The target is probable N-acetyl-alpha-D-glucosaminyl L-malate deacetylase 2.

Target sequence: MKEHVLVILPHPDDESYGVAGLIALNRKKDIPVTYACATLGEMGRNMGDPFFANRETLPLLRKQELINACKEMDINDLRMLGLRDKTLEFEDDEYLADIMEEIIDDVKPSLIVTFYPGHGVHPDHDACGEAVIRALYRKKKEDRPRTICMAITRNREEVLGEADVVLDIKEVADIKMNALRAHRTQTEGMLRELEEKLKNNEPVMATWFEEEIYWTYQWND

Starting minibinder sequence: SSKPIEEMTVAEMAAFFKRLAERRGFDTGSRDEDDRADVADFAIKLYLVFGVPDELFDPVTELIMQ

The predicted pose of the binder on its target:
Amino acid sequence: MKEHVLVILPHPDDESYGVAGLIALNRKKDIPVTYACATLGEMGRNMGDPFFANRETLPLLRKQELINACKEMDINDLRMLGLRDKTLEFEDDEYLADIMEEIIDDVKPSLIVTFYPGHGVHPDHDACGEAVIRALYRKKKEDRPRTICMAITRNREEVLGEADVVLDIKEVADIKMNALRAHRTQTEGMLRELEEKLKNNEPVMATWFEEEIYWTYQWND
Amino acid sequence: SSKPIEEMTVAEMAAFFKRLAERRGFDTGSRDEDDRADVADFAIKLYLVFGVPDELFDPVTELIMQ
Repeated sequence: MKEHVLVILPHPDDESYGVAGLIALNRKKDIPVTYACATLGEMGRNMGDPFFANRETLPLLRKQELINACKEMDINDLRMLGLRDKTLEFEDDEYLADIMEEIIDDVKPSLIVTFYPGHGVHPDHDACGEAVIRALYRKKKEDRPRTICMAITRNREEVLGEADVVLDIKEVADIKMNALRAHRTQTEGMLRELEEKLKNNEPVMATWFEEEIYWTYQWND
Repeated sequence: SSKPIEEMTVAEMAAFFKRLAERRGFDTGSRDEDDRADVADFAIKLYLVFGVPDELFDPVTELIMQ
């Protein structure tokens, strides 16, 4: 069986926060990675610190930032789906599932990464994950690729249990940091604040750049 | 801004992260559900990067969006 990772997430930067290590490790093994990003984050509030974006320029900046982040992670197959930020929850469920099914059928992935439905916090995160899962339910259970999900709600462990996928990303931590830096509008100010705290020997995000965690989606049919 | 996160009270964390959010254009006081989701999502990213303990996520976020 050929290995091919498919990442499906709604906003530019989601992949860098949650999946950059997984992506980089797979690419070091010459495993293809396709990233389908549903929107360009055009309705986001974060305009940089100090502001260097505005409502009109933000989508253009985030498109280029996404391209740059993908280069850092060695992603050669970036698919910008052209859906509108903050509208995924309002799209017809079957329409979104049709889009996801088409991508899945084209890529024929061995592994899918997305948000766990109900555990994305942001409505677009949940809508994206729900669409992927709905598309996969259209397939026979034995034909569904392994699907692992990010979950970022506070009750994730109470509801889902402990993460069953714990990935050591230390050898690619620099790639994850560079991917995050590429999303300048979203991360530059935060990373500047972080660097200041690190200079002061403050406690840190060591595990953030040492591991990534996921929950394998459990089919209920 | 130089005080270690581990030495901050919940109120100090909320003030610190609220300032970071507002400087970037978030409306932390909004009652609009879309705005609140944006703030919550950004706050979680800050907590993960700065190493805020999981049990403090809700109390800090509640104060940020008060």

All structures and binding outcomes described here are computed predictions, and none has been measured.

## Mutant 1: F16H

In the starting binder, which is the first template, F16 on helix 1 rests against target K197. What happens with histidine in its place?

Predicted binding is about the same, and the template stays. H16 hydrogen-bonds to target E193, while binder L20 and R23 lose hold of that residue. The gains and losses may roughly cancel.

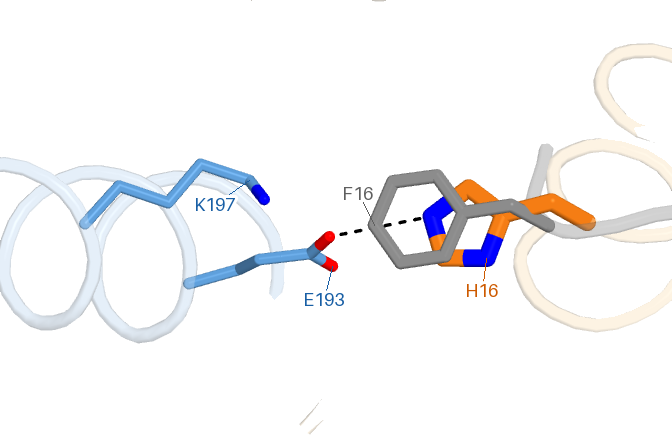
F16H beside target E193 and K197, with the old side chain gray, the new one orange and target residues blue. The close-ups each come from a single predicted structure, whose polar contacts are dashed; only those that persist from model to model count as bonds in the text.

## Mutant 2: F57W

Binder F57, on helix 3, makes no lasting contact with the target. How does tryptophan compare?

F57W is predicted to improve binding, and this mutant becomes the template. W57 lies against target R154, probably because the larger ring reaches the arginine, a good partner for an aromatic face. Elsewhere, binder R24 trades a salt bridge with target D49 for hydrogen bonding to Q186.

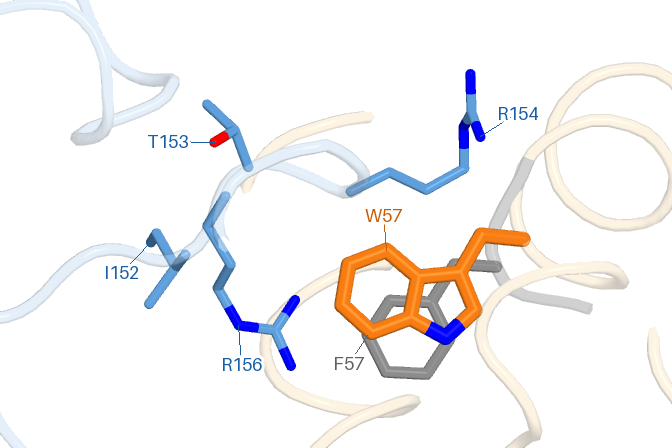
F57W with target I152, T153, R154 and R156.

## Mutant 3: E6M+L20H

The binder's loop residue E6 touches target P203, and L20 on helix 1 touches target E193. What do methionine and histidine do here?

The pair underperforms in silico and is dropped. Both new side chains keep the old partners, although binder K3 loses its backbone hydrogen bond to target K197. The contacts offer no clear explanation, and neither mutation can be blamed alone.

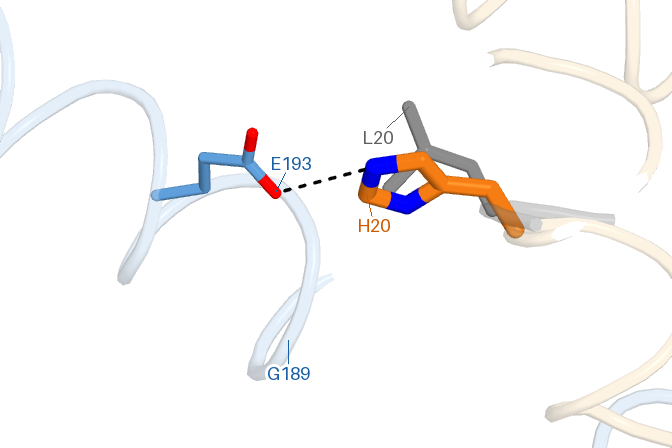
L20H near target G189 and E193.

## Mutant 4: R23F+D54E

Binder R23, on helix 1, forms salt bridges with target D49 and E193 but sits near the positive R192. Binder D54, on helix 3, pairs with target R156. What follows from changing both?

Predicted binding hardly shifts, so the template is kept. F23 leans on target E188 and G189, while E54 still pairs with R156, close to target E157. New packing and relief from repulsion may offset the lost salt bridges.

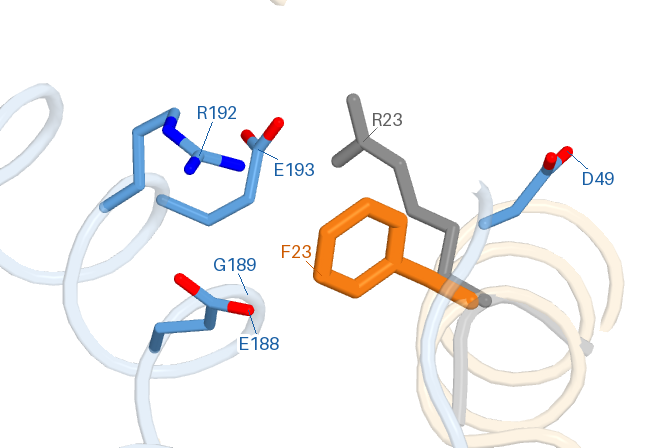
R23F among target D49, E188, G189, R192 and E193.

## Mutant 5: I44L

On binder helix 2, I44 nestles against target V121 and I152. Does switching to its isomer leucine matter?

The mutation is predicted to impair binding and is not kept. L44 touches I152 but no longer V121, and binder L48 also slips off I152. Since the isomers are similarly hydrophobic, leucine's different branching probably fits this spot less well.

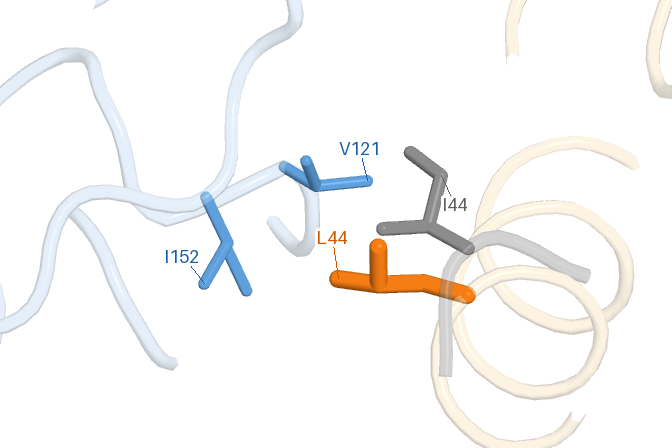
I44L facing target V121 and I152.

## Mutant 6: F26L

F26, in the loop after binder helix 1, lies against target R45. What is the effect of a leucine there?

This mutant outperforms the template in silico and replaces it, carrying F57W along. L26 has no regular target partner, but binder K45 gains a salt bridge with target D14, and binder D38 swaps its bridge to R45 for a hydrogen bond to target H122. The benefit may be indirect, with helix 2 settling differently.

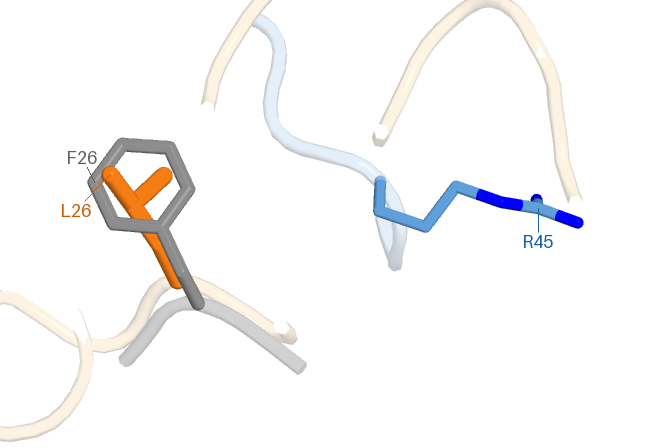
F26L next to target R45.

## Mutant 7: F50N

Binder F50, on helix 2, sits among target M190, E193, L194 and K197. How does a small, polar asparagine fare?

F50N is predicted to destabilize the complex severely and is discarded. The binder can no longer be placed reliably, so its new contacts are unknown. Asparagine probably cannot cover the nonpolar surface that the ring buries along this target helix.

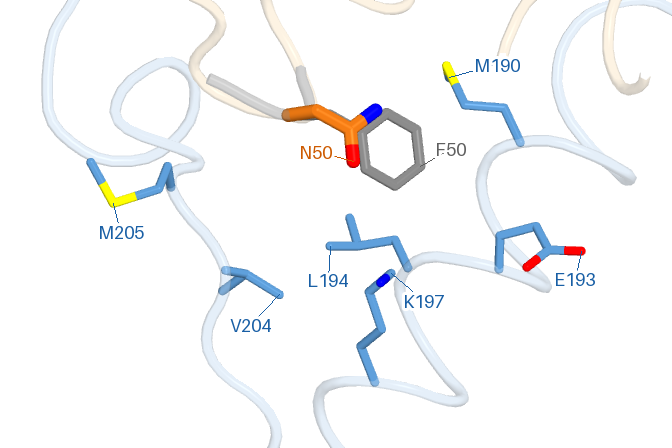
F50N with target M190, E193, L194, K197, V204 and M205.

## Mutant 8: D54W

Binder D54 bridges to target R156, with the negative target E157 nearby. What if tryptophan takes over?

The mutant underperforms in silico, so D54 stays. W54 meets target R154, but the salt bridge is gone. That charge pair seems to be worth more than the added packing and the escape from E157.

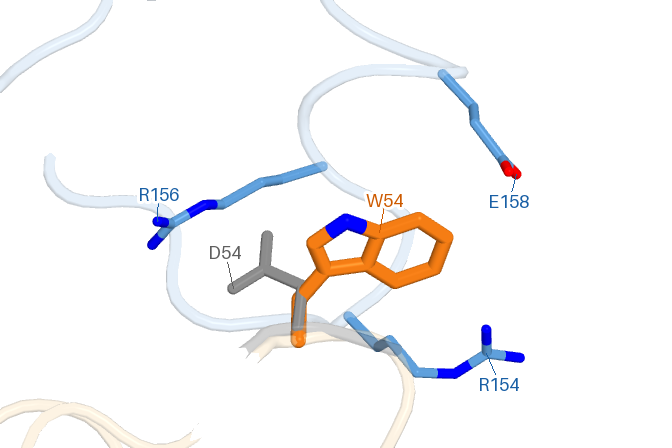
D54W alongside target R154, R156 and E158.

## Mutant 9: L48I

L48, on binder helix 2, only grazes target I152 and W208. What does isoleucine change?

L48I is predicted to impair binding and is set aside. Its backbone hydrogen-bonds to W208, but binder K45 loses target D14 and binder W57 loses target R154. Branching closer to the backbone may shift the helix enough to disturb these other contacts.

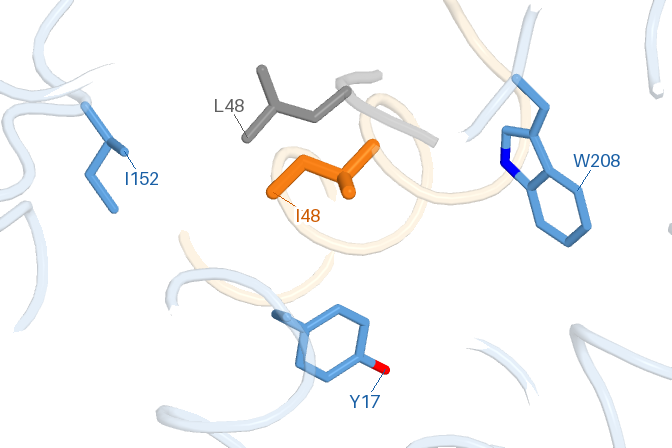
L48I near target Y17, I152 and W208.

## Mutant 10: D54E

What happens when binder D54, the partner of target R156, becomes glutamate with no accompanying mutation?

The result is level with the template in silico, and the mutation is not adopted. E54 keeps the salt bridge and remains near target E157, though binder W57 comes off target R154. Together with D54W, this suggests that negative charge matters more here than length.

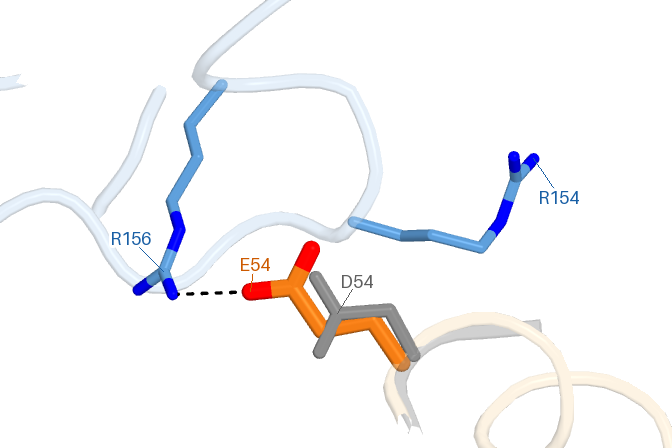
D54E beside target R154 and R156.

## Mutant 11: F16R+D32L

Binder F16 contacts target E193 and K197, while binder loop residue D32 just brushes target R45. How does the complex respond to arginine and leucine at these sites?

Together they are predicted to impair binding greatly, and neither is kept. No dependable bound arrangement emerges. Arginine might repel K197, or losing D32 might unsettle the binder's loop, but the effects cannot be separated.

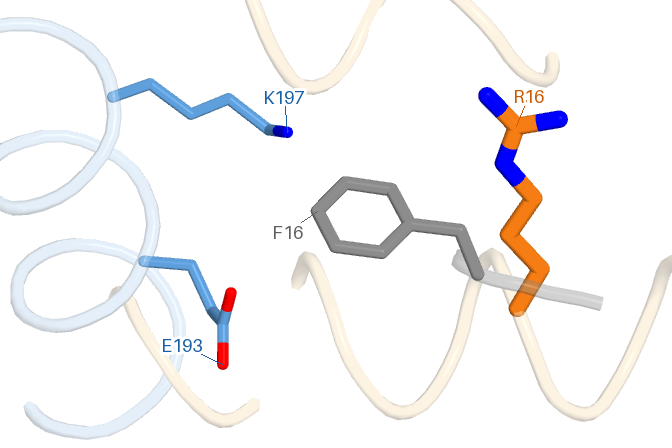
F16R laid onto the template's pose, with target E193 and K197.

## Mutant 12: V49W

V49, on binder helix 2, tucks against target M190, L194 and W208. What does a much larger hydrophobic residue do?

V49W underperforms by a wide margin in silico, leaving the template unchanged. The binder's position becomes too uncertain to assign contacts. Most likely this hydrophobic pocket has room for valine but not for an indole ring.

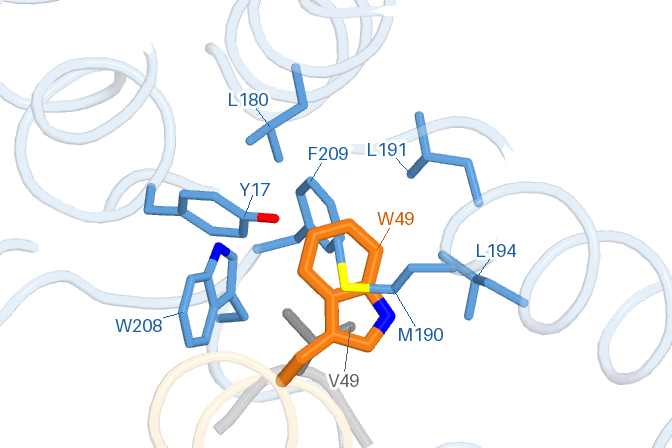
V49W amid target residues including Y17, M190, L194 and W208.

## Mutant 13: D35R

Binder D35, on helix 2, lies against target R45 and forms a salt bridge with it. What comes of reversing the charge?

The reversal is predicted to destabilize the complex, so D35 remains. R35 puts a positive charge next to R45. Repulsion in place of attraction probably outweighs the gains elsewhere, which include a salt bridge from binder D34 to target K86.

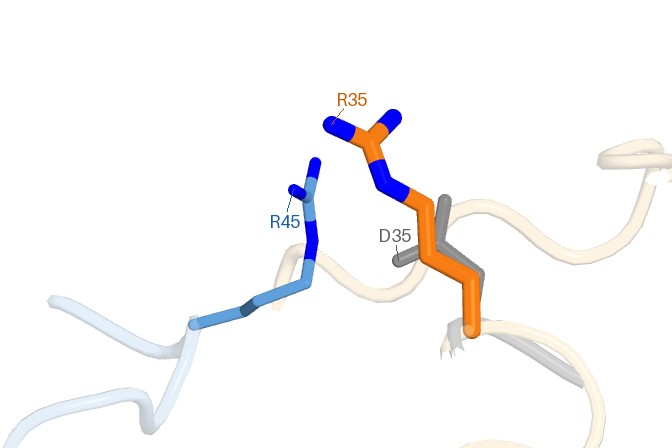
D35R facing target R45.

## Mutant 14: R23N

In the current template, binder R23 pairs with target E193 and lies near target R192. How does a neutral asparagine compare?

Predicted binding is essentially unchanged, and so the template stands. N23 makes only glancing contact with target N46. Removing the charge ends both an attraction and a repulsion, which may balance.

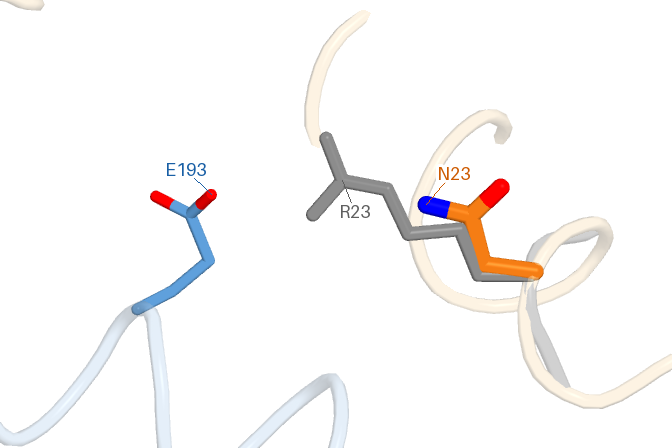
R23N with target E193.

## Mutant 15: A40R+I44A

On binder helix 2, A40 skims target V121 and I44 rests on target I152. What results from enlarging the first and shrinking the second?

The combination is predicted to stabilize the complex, and both mutations join the template. R40 only brushes V121, and A44 is just in reach of V121 and I152. Meanwhile, binder L48 gains contact with I152 and binder W57 with target T153, as binder V49 leaves target M190. Alanine may let its neighbors settle closer, but neither mutation can be credited alone.

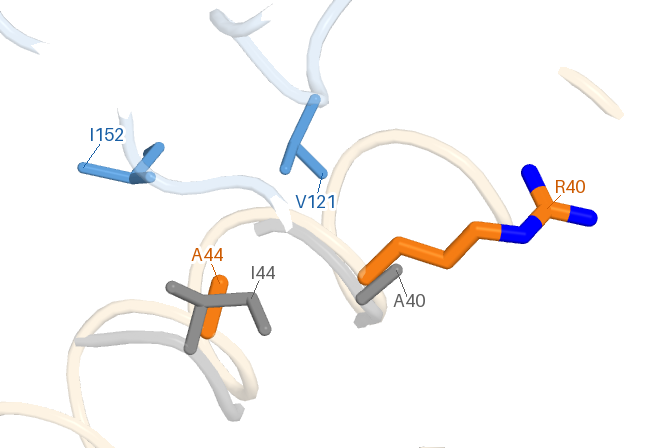
A40R+I44A opposite target V121 and I152.

## Mutant 16: R24L

Binder R24, on helix 1, touches target Q186 and hydrogen-bonds to it. Does leucine behave differently?

In silico it performs about equally, and it is not carried forward. L24 still touches Q186 and adds packing and a backbone hydrogen bond with target N46. These may compensate for the lost hydrogen bond to Q186.

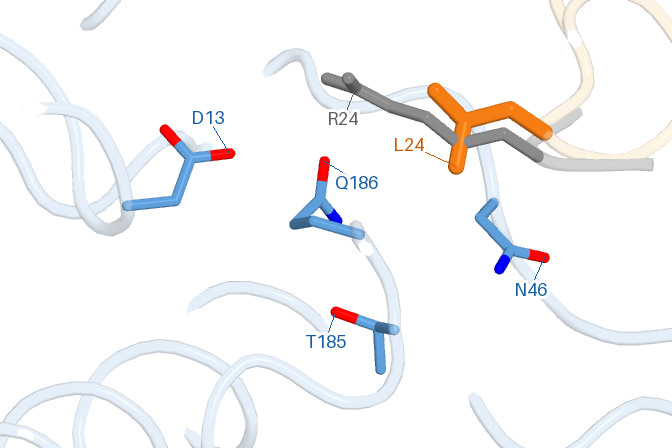
R24L among target D13, N46, T185 and Q186.

## Mutant 17: R23E

Binder R23 still forms its salt bridge with target E193. What does the opposite charge do here?

R23E is predicted to leave binding much as it is, and the template keeps R23. E23 pairs with target R192 instead. With both charges on offer nearby, the target can apparently accommodate either.

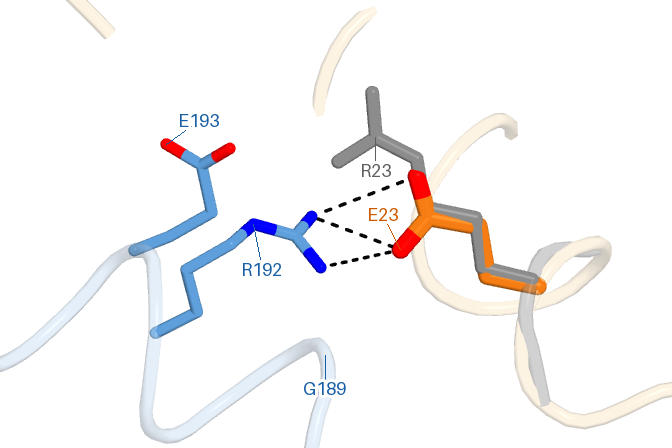
R23E near target G189, R192 and E193.

## What the target wants

The best design overall is mutant 15, which carries F26L+A40R+I44A+F57W and far outperforms the starting binder in silico.

Final sequence: SSKPIEEMTVAEMAAFFKRLAERRGLDTGSRDEDDRADVRDFAAKLYLVFGVPDELWDPVTELIMQ

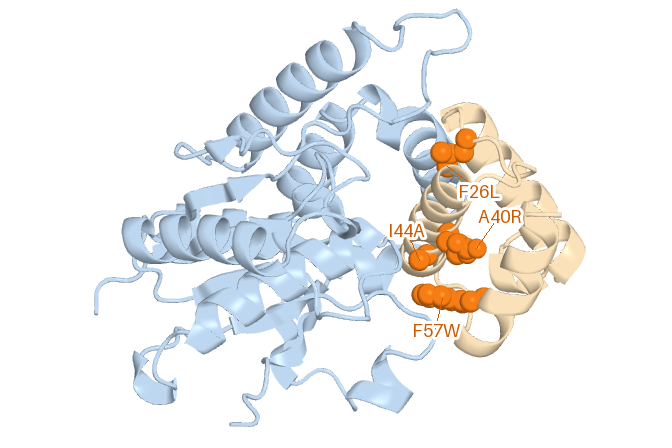
The whole final complex, with the target pale blue, the binder pale orange and the side chains that differ from the start as orange spheres.

The predictions favor an interface built on binder helix 2, with a compact hydrophobic V49 against target Y17, L194 and W208, and a large nonpolar F50 against target M190, L194 and K197. They prefer leucine to isoleucine at binder position 48, and an acidic D35 opposite target R45. Binder D38 pairs with target K86, and binder K45 with target D13 and D14, though no mutant tests those two positions.

On helix 3, the predictions favor W57 beside target R154 and either acidic residue at position 54 for target R156. Elsewhere in the binder they favor L26, and R40 and A44 as a pair, all apparently through indirect effects. Position 23 tolerates varied chemistry, and position 24 accepts leucine as well as arginine.

The binder changes most strongly disfavored are a bulky tryptophan at 49, a small polar asparagine at 50 and F16R+D32L. The predictions also argue against a positive charge at 35, trading the acid at 54 for tryptophan, leucine at 44 and E6M+L20H.